Side-chain replacements in a nanobody against a Pcc1-like subunit

A leucine on one of the target's helices lies beside a strand in which hydrophobic residues mingle with glutamates. This mixed surface belongs to the Pcc1-like subunit of the KEOPS complex from an unclassified member of the Halobacteriales, and the binder is a 124-residue nanobody. Nothing here is measured: every structure and every effect on binding is a model's prediction.

Target sequence: MMILHKTRGDQHATERTFRVRTAIRVPRNDGSELLADATRRVETTEGVDSAEVVELHGVDPGLSATTVRLEIRVDAKLEVAVLERRLADAPGVETVGNVERE

Starting nanobody: QVQLVESGGGLVQAGGSLRLSCAASRRSDLLFAMAWFRQAPGKEREFVAKINWASGRTTYGDSVKGRFTISRDNAEYLVYLQMDSLKPEDTAVYYCAAYVFVVDGGPVTKQTYWGQGTQVTVSS

Backbone model:
């Protein structure tokens, strides 16, 4: 028996909106671009069309980086499982949780 | 505390254009959106436009969609409102607003800061 799996959202061309809880490690600077840097790391993930911070749950300073705990709205033409895997692999993304389709 | 200064208001004929500016006089790395609101005499404050600071995503009130454009300059902490095809009913005081997360040792909260406003008058 052969099992075929679709792994690409562009096969369906269906834009979807997700709510994602994530912790993102942002290198330290003068602090002027913390949310922009975190958002960019999500937005530059392959298959993500846009990202927008919805909530800030915490800011944890460290020696070389600040970890921000966020809830982000993500628009993407992806299945939830693909989005979750790609976000988890993105540079600086420490955790990915509660990826829920809206 | 973020302080906001609006400029660019004035008197303009119907059908004309104006560009409003709003400058933040103190930086905040937890700014997540900026917006324009307006208030005409005897009316409640009305949402005009919003821009999410990191993404640049914009949202408009129904009465201005297609005529007004919000934009920003991230580096200079500036937001603009380009107002085209102005009508007498656009006459109002226009307020800039900034939305900021506040982290001060307690739970994270949200705070809105307001400018003092700039008058726009559209004559027929």

Numbering is sequential along each chain and follows no antibody scheme. Each step makes replacements in the parent, the best nanobody so far, and compares the result with it.

Step 1 is p.Ser55Arg, in CDR2, where the serine only grazes target Glu43, Ala51 and Glu52. The replacement is evaluated for its predicted effect on binding, and the call is neutral. The arginine lies against target Glu43 and forms a salt bridge, whose benefit may be offset by the cost of ordering and desolvating a long side chain. The parent is kept.

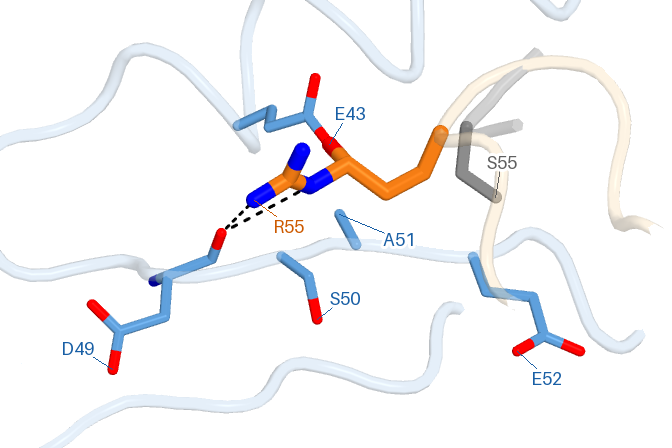
p.Ser55Arg, with the old side chain in gray, the new one in orange, and target residues including Glu43, Ala51 and Glu52 in blue. These views use one predicted model apiece and draw its polar contacts as dashes; the text follows the consensus of the predictions, so the two can differ.

Step 2 is p.Arg27Leu + p.Arg57Ala. Arg27 in CDR1 has no lasting contact, while Arg57 in CDR2 hydrogen-bonds to target Ser50 and forms salt bridges with target Glu52 and Asp75. The pair compromises predicted affinity and is dropped. The model cannot place this variant reliably. Losing a positive charge among acidic groups is the likelier cause, though neither replacement is tested alone.

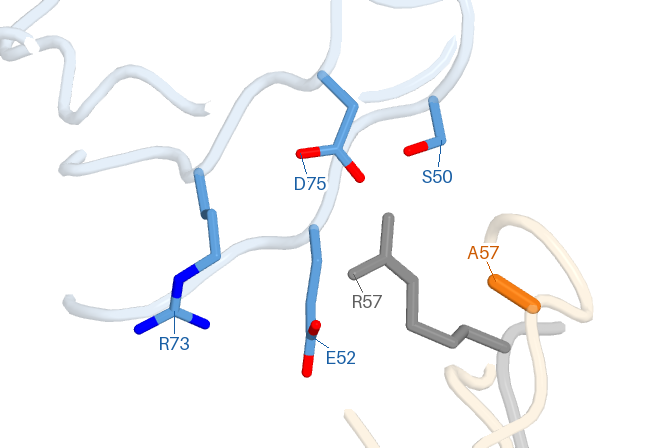
p.Arg57Ala beside target Ser50, Glu52, Arg73 and Asp75.

Step 3 is p.Phe101Pro, in CDR3. The phenyl ring rests on target Leu35, Val53, Glu55 and Leu56, spanning helix and strand. Per the model, binding moves sharply downward from the parent, and no dependable complex emerges. Proline probably cannot fill the ring's space, and it may also distort the loop.

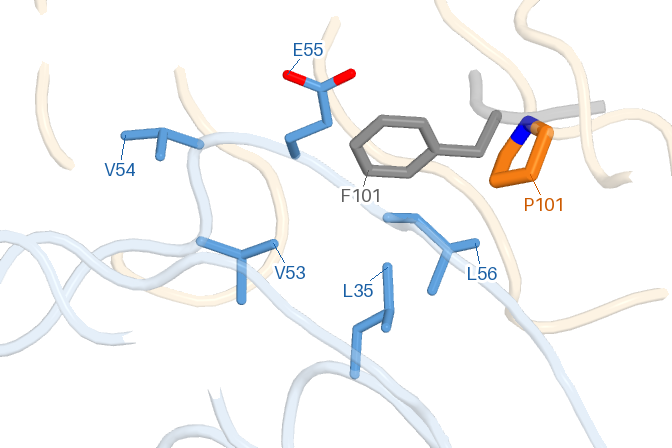
p.Phe101Pro with target Leu35, Val53, Glu55 and Leu56.

Step 4 is p.Asp29Asn + p.Ser55Pro. Asp29 in CDR1 brushes target residues Ser32 through Leu35, and Ser55 lightly meets target Glu43, Ala51 and Glu52. The model reports essentially unaltered binding, so the parent stays. Asn29 holds no persistent contact, and Pro55 leans on target Glu43. Both positions seem tolerant, unless their effects cancel.

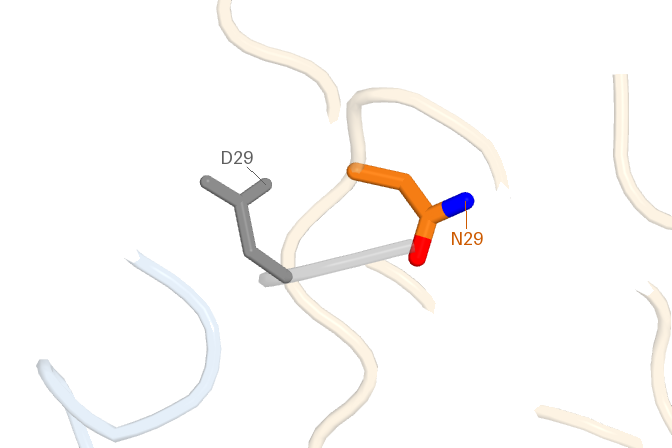
p.Asp29Asn, with the old binder laid onto the new pose and no target residue near enough to draw.

Step 5 is p.Leu31Trp + p.Phe101Asn. Leu31 in CDR1 just reaches target Leu35, which also supports the Phe101 ring. The predicted verdict is greatly reduced binding, with no trustworthy pose. A small polar amide seems a poor match for the hydrophobic patch, although the bulky tryptophan may share the blame.

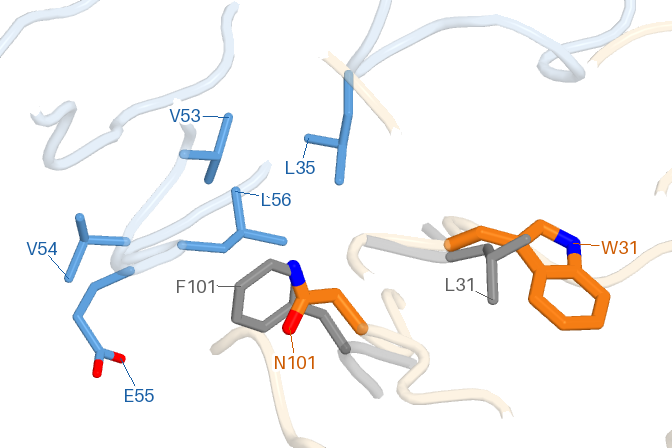
p.Leu31Trp + p.Phe101Asn, laid onto the parent's pose, with target Leu35 and Val53 through Leu56.

Step 6 is p.Phe32Asp, at a CDR1 residue that makes only glancing contact with target Leu35. The computed call is unfavorable. The aspartate skims target Val53, and the salt bridge from binder Lys110 to target Glu55 disappears. The ring may support the neighboring loops, and a carboxylate is probably unwelcome near this acidic strand.

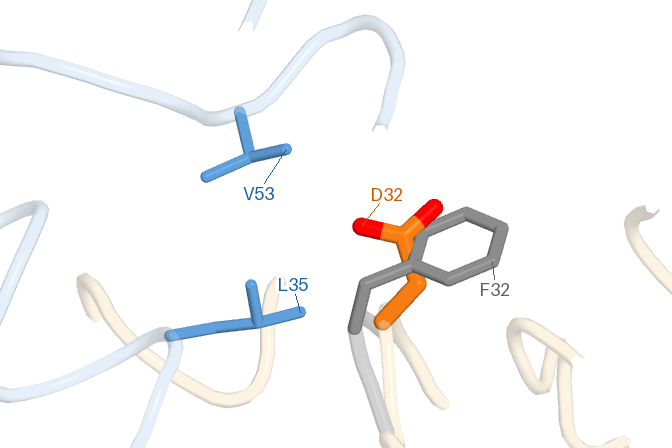
p.Phe32Asp near target Leu35 and Val53.

Step 7 is p.Val108Phe, in CDR3, where the valine sits against target Leu56. This replacement weakens predicted affinity and leaves the pose uncertain. No new contacts can be read, but the ring may be too large for a space that suits valine. The starting nanobody is still the parent.

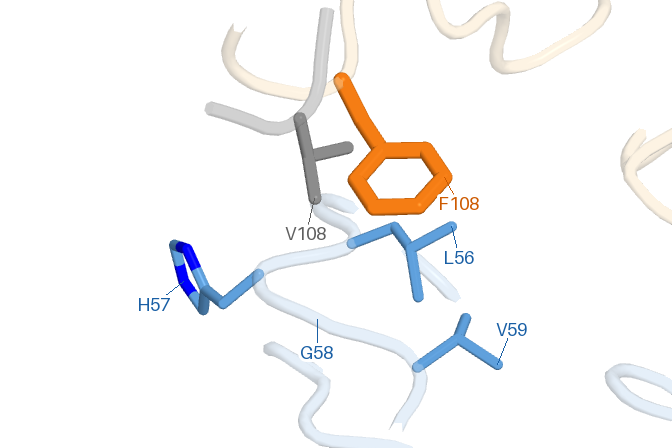
p.Val108Phe beside target Leu56, His57, Gly58 and Val59.

Step 8 is p.Leu30Phe + p.Ala54Pro. Leu30 in CDR1 contacts target Leu35, and Ala54 in CDR2 rests on target Ala36 and Thr39. Per the model, binding moves upward, and this variant becomes the parent. Phe30 reaches target Gly31, Leu56 and Val59, while Pro54 now covers target Leu35. Binder Asp29 gains a backbone-to-backbone hydrogen bond with target Ser32. Binder Arg57 trades its salt bridges to target Glu52 and Asp75 for one to Glu43, and its hydrogen bond to target Ser50 for simple packing. Wider hydrophobic coverage and a stiffer CDR2 are plausible reasons, but this step cannot divide the credit.

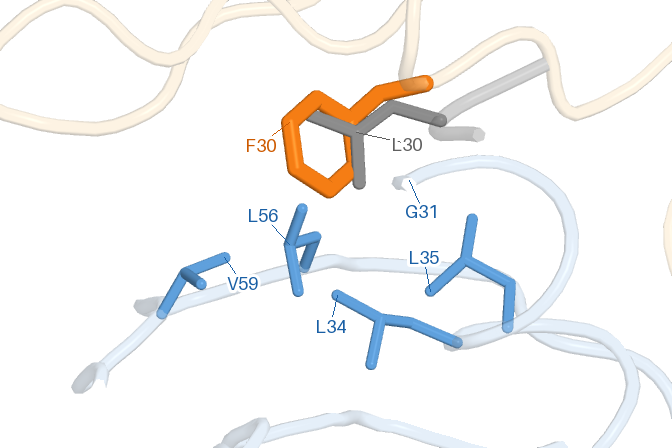
p.Leu30Phe with target Gly31, Leu34, Leu35, Leu56 and Val59.

Step 9 is p.Arg57Glu + p.Phe101Asp. Arg57 now pairs with target Glu43 and touches Ser50, while Phe101 retains its place between helix and strand. The model returns severely impaired binding and no credible complex. Both replacements bring negative charge toward target glutamates, and one also removes the ring, so either could be responsible.

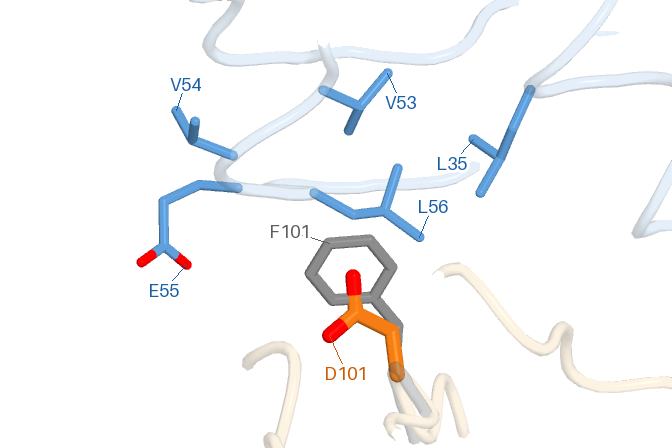
p.Phe101Asp, laid onto the parent's pose, with target Leu35, Val53, Glu55 and Leu56.

Step 10 is p.Phe30Tyr + p.Phe101Tyr, adding a hydroxyl to each ring. Phe30 lies on target Gly31, Leu56 and Val59, and Phe101 on target Leu35, Val53, Glu55 and Leu56. The modelled verdict is reduced binding. Tyr30 shifts to target Leu34 and Val59. Tyr101 leaves target Val53 but hydrogen-bonds to the backbone of Val54 and Leu56. Binder Arg57 regains its salt bridge to target Glu52 and loses touch with Ser50, while the bonds from binder Asp29 and Lys110 to the target backbone vanish. The new polar contacts apparently do not repay the disturbance, whichever tyrosine causes it.

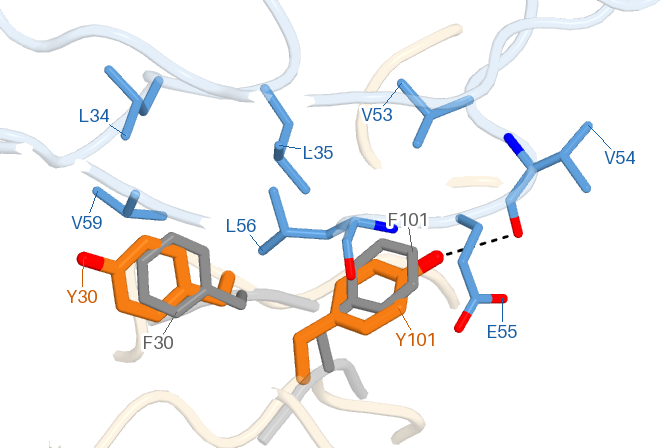
p.Phe30Tyr + p.Phe101Tyr among target Leu34, Leu35, Val53 through Leu56, and Val59.

Step 11 is p.Lys110Ile, in CDR3. The lysine forms a salt bridge with target Glu55 and a hydrogen bond to the backbone of target Val54. On evaluation, the predicted call is strongly unfavorable. Isoleucine can make neither bond and finds no stable partner. Distant contacts change too: binder Asp29 and Phe30 release target Ser32 and Gly31, and binder Arg57 moves from target Glu43 to Asp75. The lysine therefore seems to help position the whole nanobody.

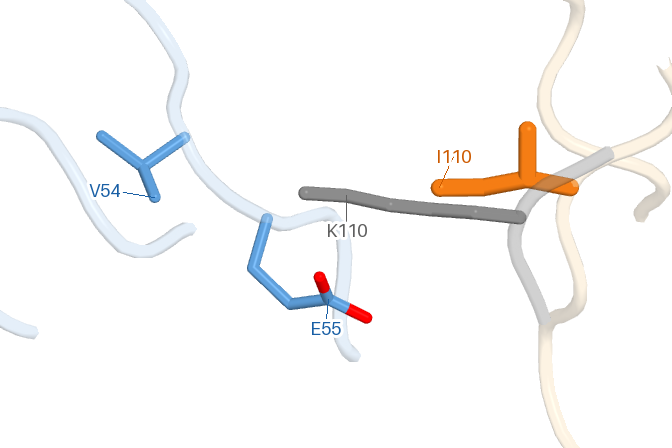
p.Lys110Ile beside target Val54 and Glu55.

Step 12 is p.Asn52Ser, in CDR2. In the current parent, the asparagine touches target Glu52 without a hydrogen bond. The replacement boosts predicted affinity and is carried forward. Ser52 hydrogen-bonds to that glutamate, and binder Ser55 now does too, although binder Phe30 slips off target Gly31. The shorter side chain probably lets both hydroxyls approach the carboxylate.

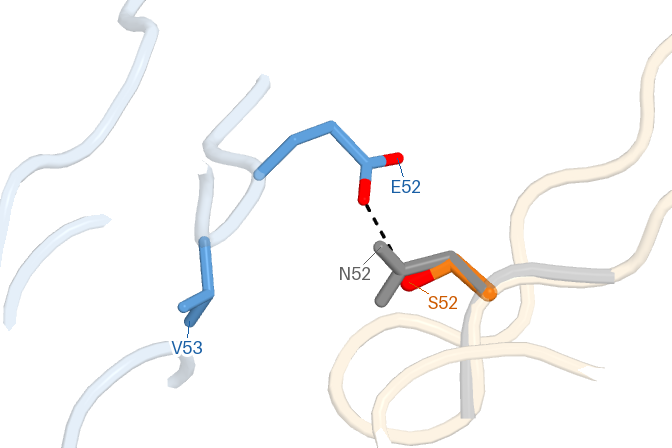
p.Asn52Ser with target Glu52 and Val53.

Step 13 is p.Phe101Lys, at the ring that covers target Leu35, Val53, Glu55 and Leu56. Per the model, binding falls far below that of the parent, and the pose cannot be trusted. Although target Glu55 is close, a flexible, charged chain apparently cannot stand in for a flat hydrophobic face.

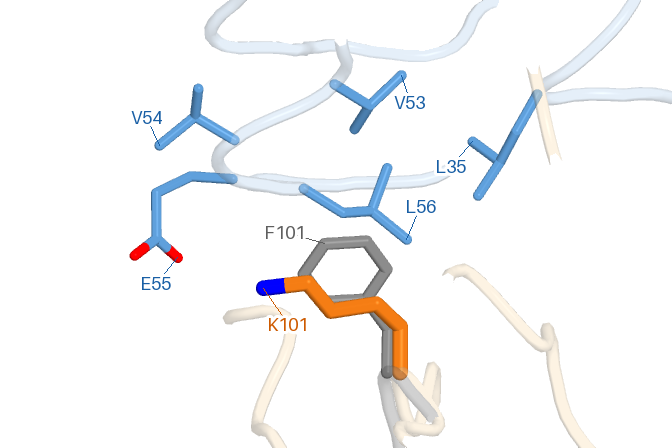
p.Phe101Lys, laid onto the parent's pose, with target Leu35, Val53, Glu55 and Leu56.

Step 14 is p.Phe101Trp, which enlarges the ring on that same patch. The model's output is impaired binding, though less severely than with lysine. Tryptophan keeps the same target partners, but binder Lys110 loses its bond to the backbone of target Val54, and binder Asp29 loses contact with target Gly31. The extra bulk seems to displace neighboring contacts, and phenylalanine stays.

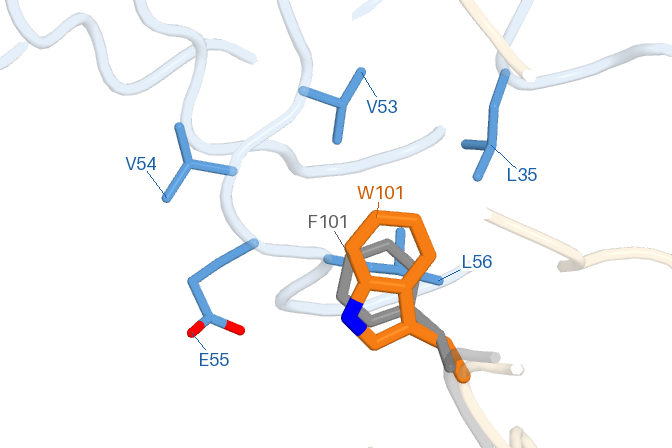
p.Phe101Trp against target Leu35, Val53, Glu55 and Leu56.

Step 15 is p.Ser55Thr, at a serine that now hydrogen-bonds to target Glu52. The computed verdict is improved binding, giving a new parent. Threonine keeps the bond and also nestles against target Thr39 and Glu52, while binder Arg57 gives up its packing on Glu52. The likely advantage is an added methyl group with the hydroxyl preserved, a combination that neither arginine nor proline offers on the earlier parent.

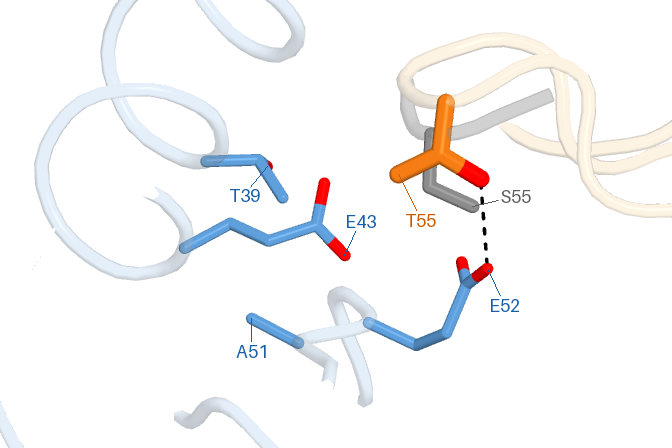
p.Ser55Thr among target Thr39, Glu43, Ala51 and Glu52.

Step 16 is p.Pro54Ala, restoring the starting residue where proline rests on target Leu35. The replacement severely compromises predicted affinity. Alanine returns to target Ala36 and Thr39, binder Thr55 leaves target Glu52 for Glu43, and binder Arg57 loses a hydrogen bond to the backbone of target Ala51. This isolates the proline's value in the current parent, where it probably shapes CDR2 for its neighbors' bonds. The proline is retained.

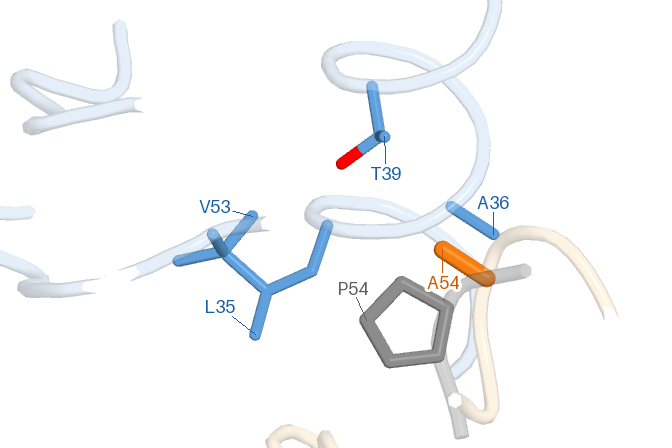
p.Pro54Ala with target Leu35, Ala36, Thr39 and Val53.

Step 17 is p.Phe32Val + p.Phe101Gly. Phe32 scarcely reaches target Leu35, whereas Phe101 lies on it and on the adjoining strand. Per the model, binding moves steeply downward, with no reliable pose. Glycine presumably leaves the patch bare and loosens CDR3, but the valine's share is unresolved.

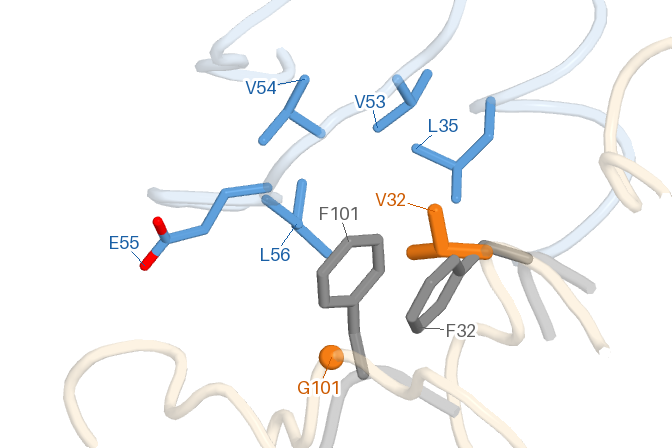
p.Phe32Val + p.Phe101Gly with target Leu35 and Val53 through Leu56.

The best design is the one from step 15, carrying p.Leu30Phe + p.Asn52Ser + p.Ala54Pro + p.Ser55Thr. It is predicted to bind far better than the starting nanobody, and its interface is modelled with confidence.

Final nanobody: QVQLVESGGGLVQAGGSLRLSCAASRRSDFLFAMAWFRQAPGKEREFVAKISWPTGRTTYGDSVKGRFTISRDNAEYLVYLQMDSLKPEDTAVYYCAAYVFVVDGGPVTKQTYWGQGTQVTVSS

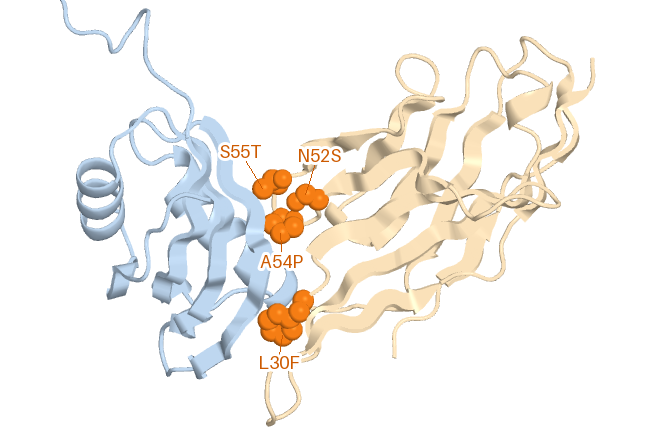
The final complex, with the target in pale blue, the binder in pale orange, and side chains that differ from the start as orange spheres.

The predictions favor close-fitting hydrophobic cover across the target's helix and strand. Binder position 101 does best as phenylalanine, on target Leu35, Val53, Glu55 and Leu56. Around it, binder Pro54 meets target Leu35 and Val108 meets target Leu56. Binder Phe30 lies on target Leu34, Leu56 and Val59, and Val103 also touches Val59, although neither of these two binder residues is tested alone.

At the target's glutamates, the predictions favor hydroxyls and positive charges. Binder Ser52 and Thr55 hydrogen-bond to target Glu52, Arg57 pairs with target Glu43 and Glu52, and Lys110 holds target Glu55 and the Val54 backbone. They disfavor removing those charges, giving up Pro54, placing a carboxylate at binder position 32, enlarging Val108 to phenylalanine, or exchanging Phe101 for something smaller, charged or bulkier. An added salt bridge or hydrogen bond is not enough in itself, and seems to help most when the surrounding fit survives.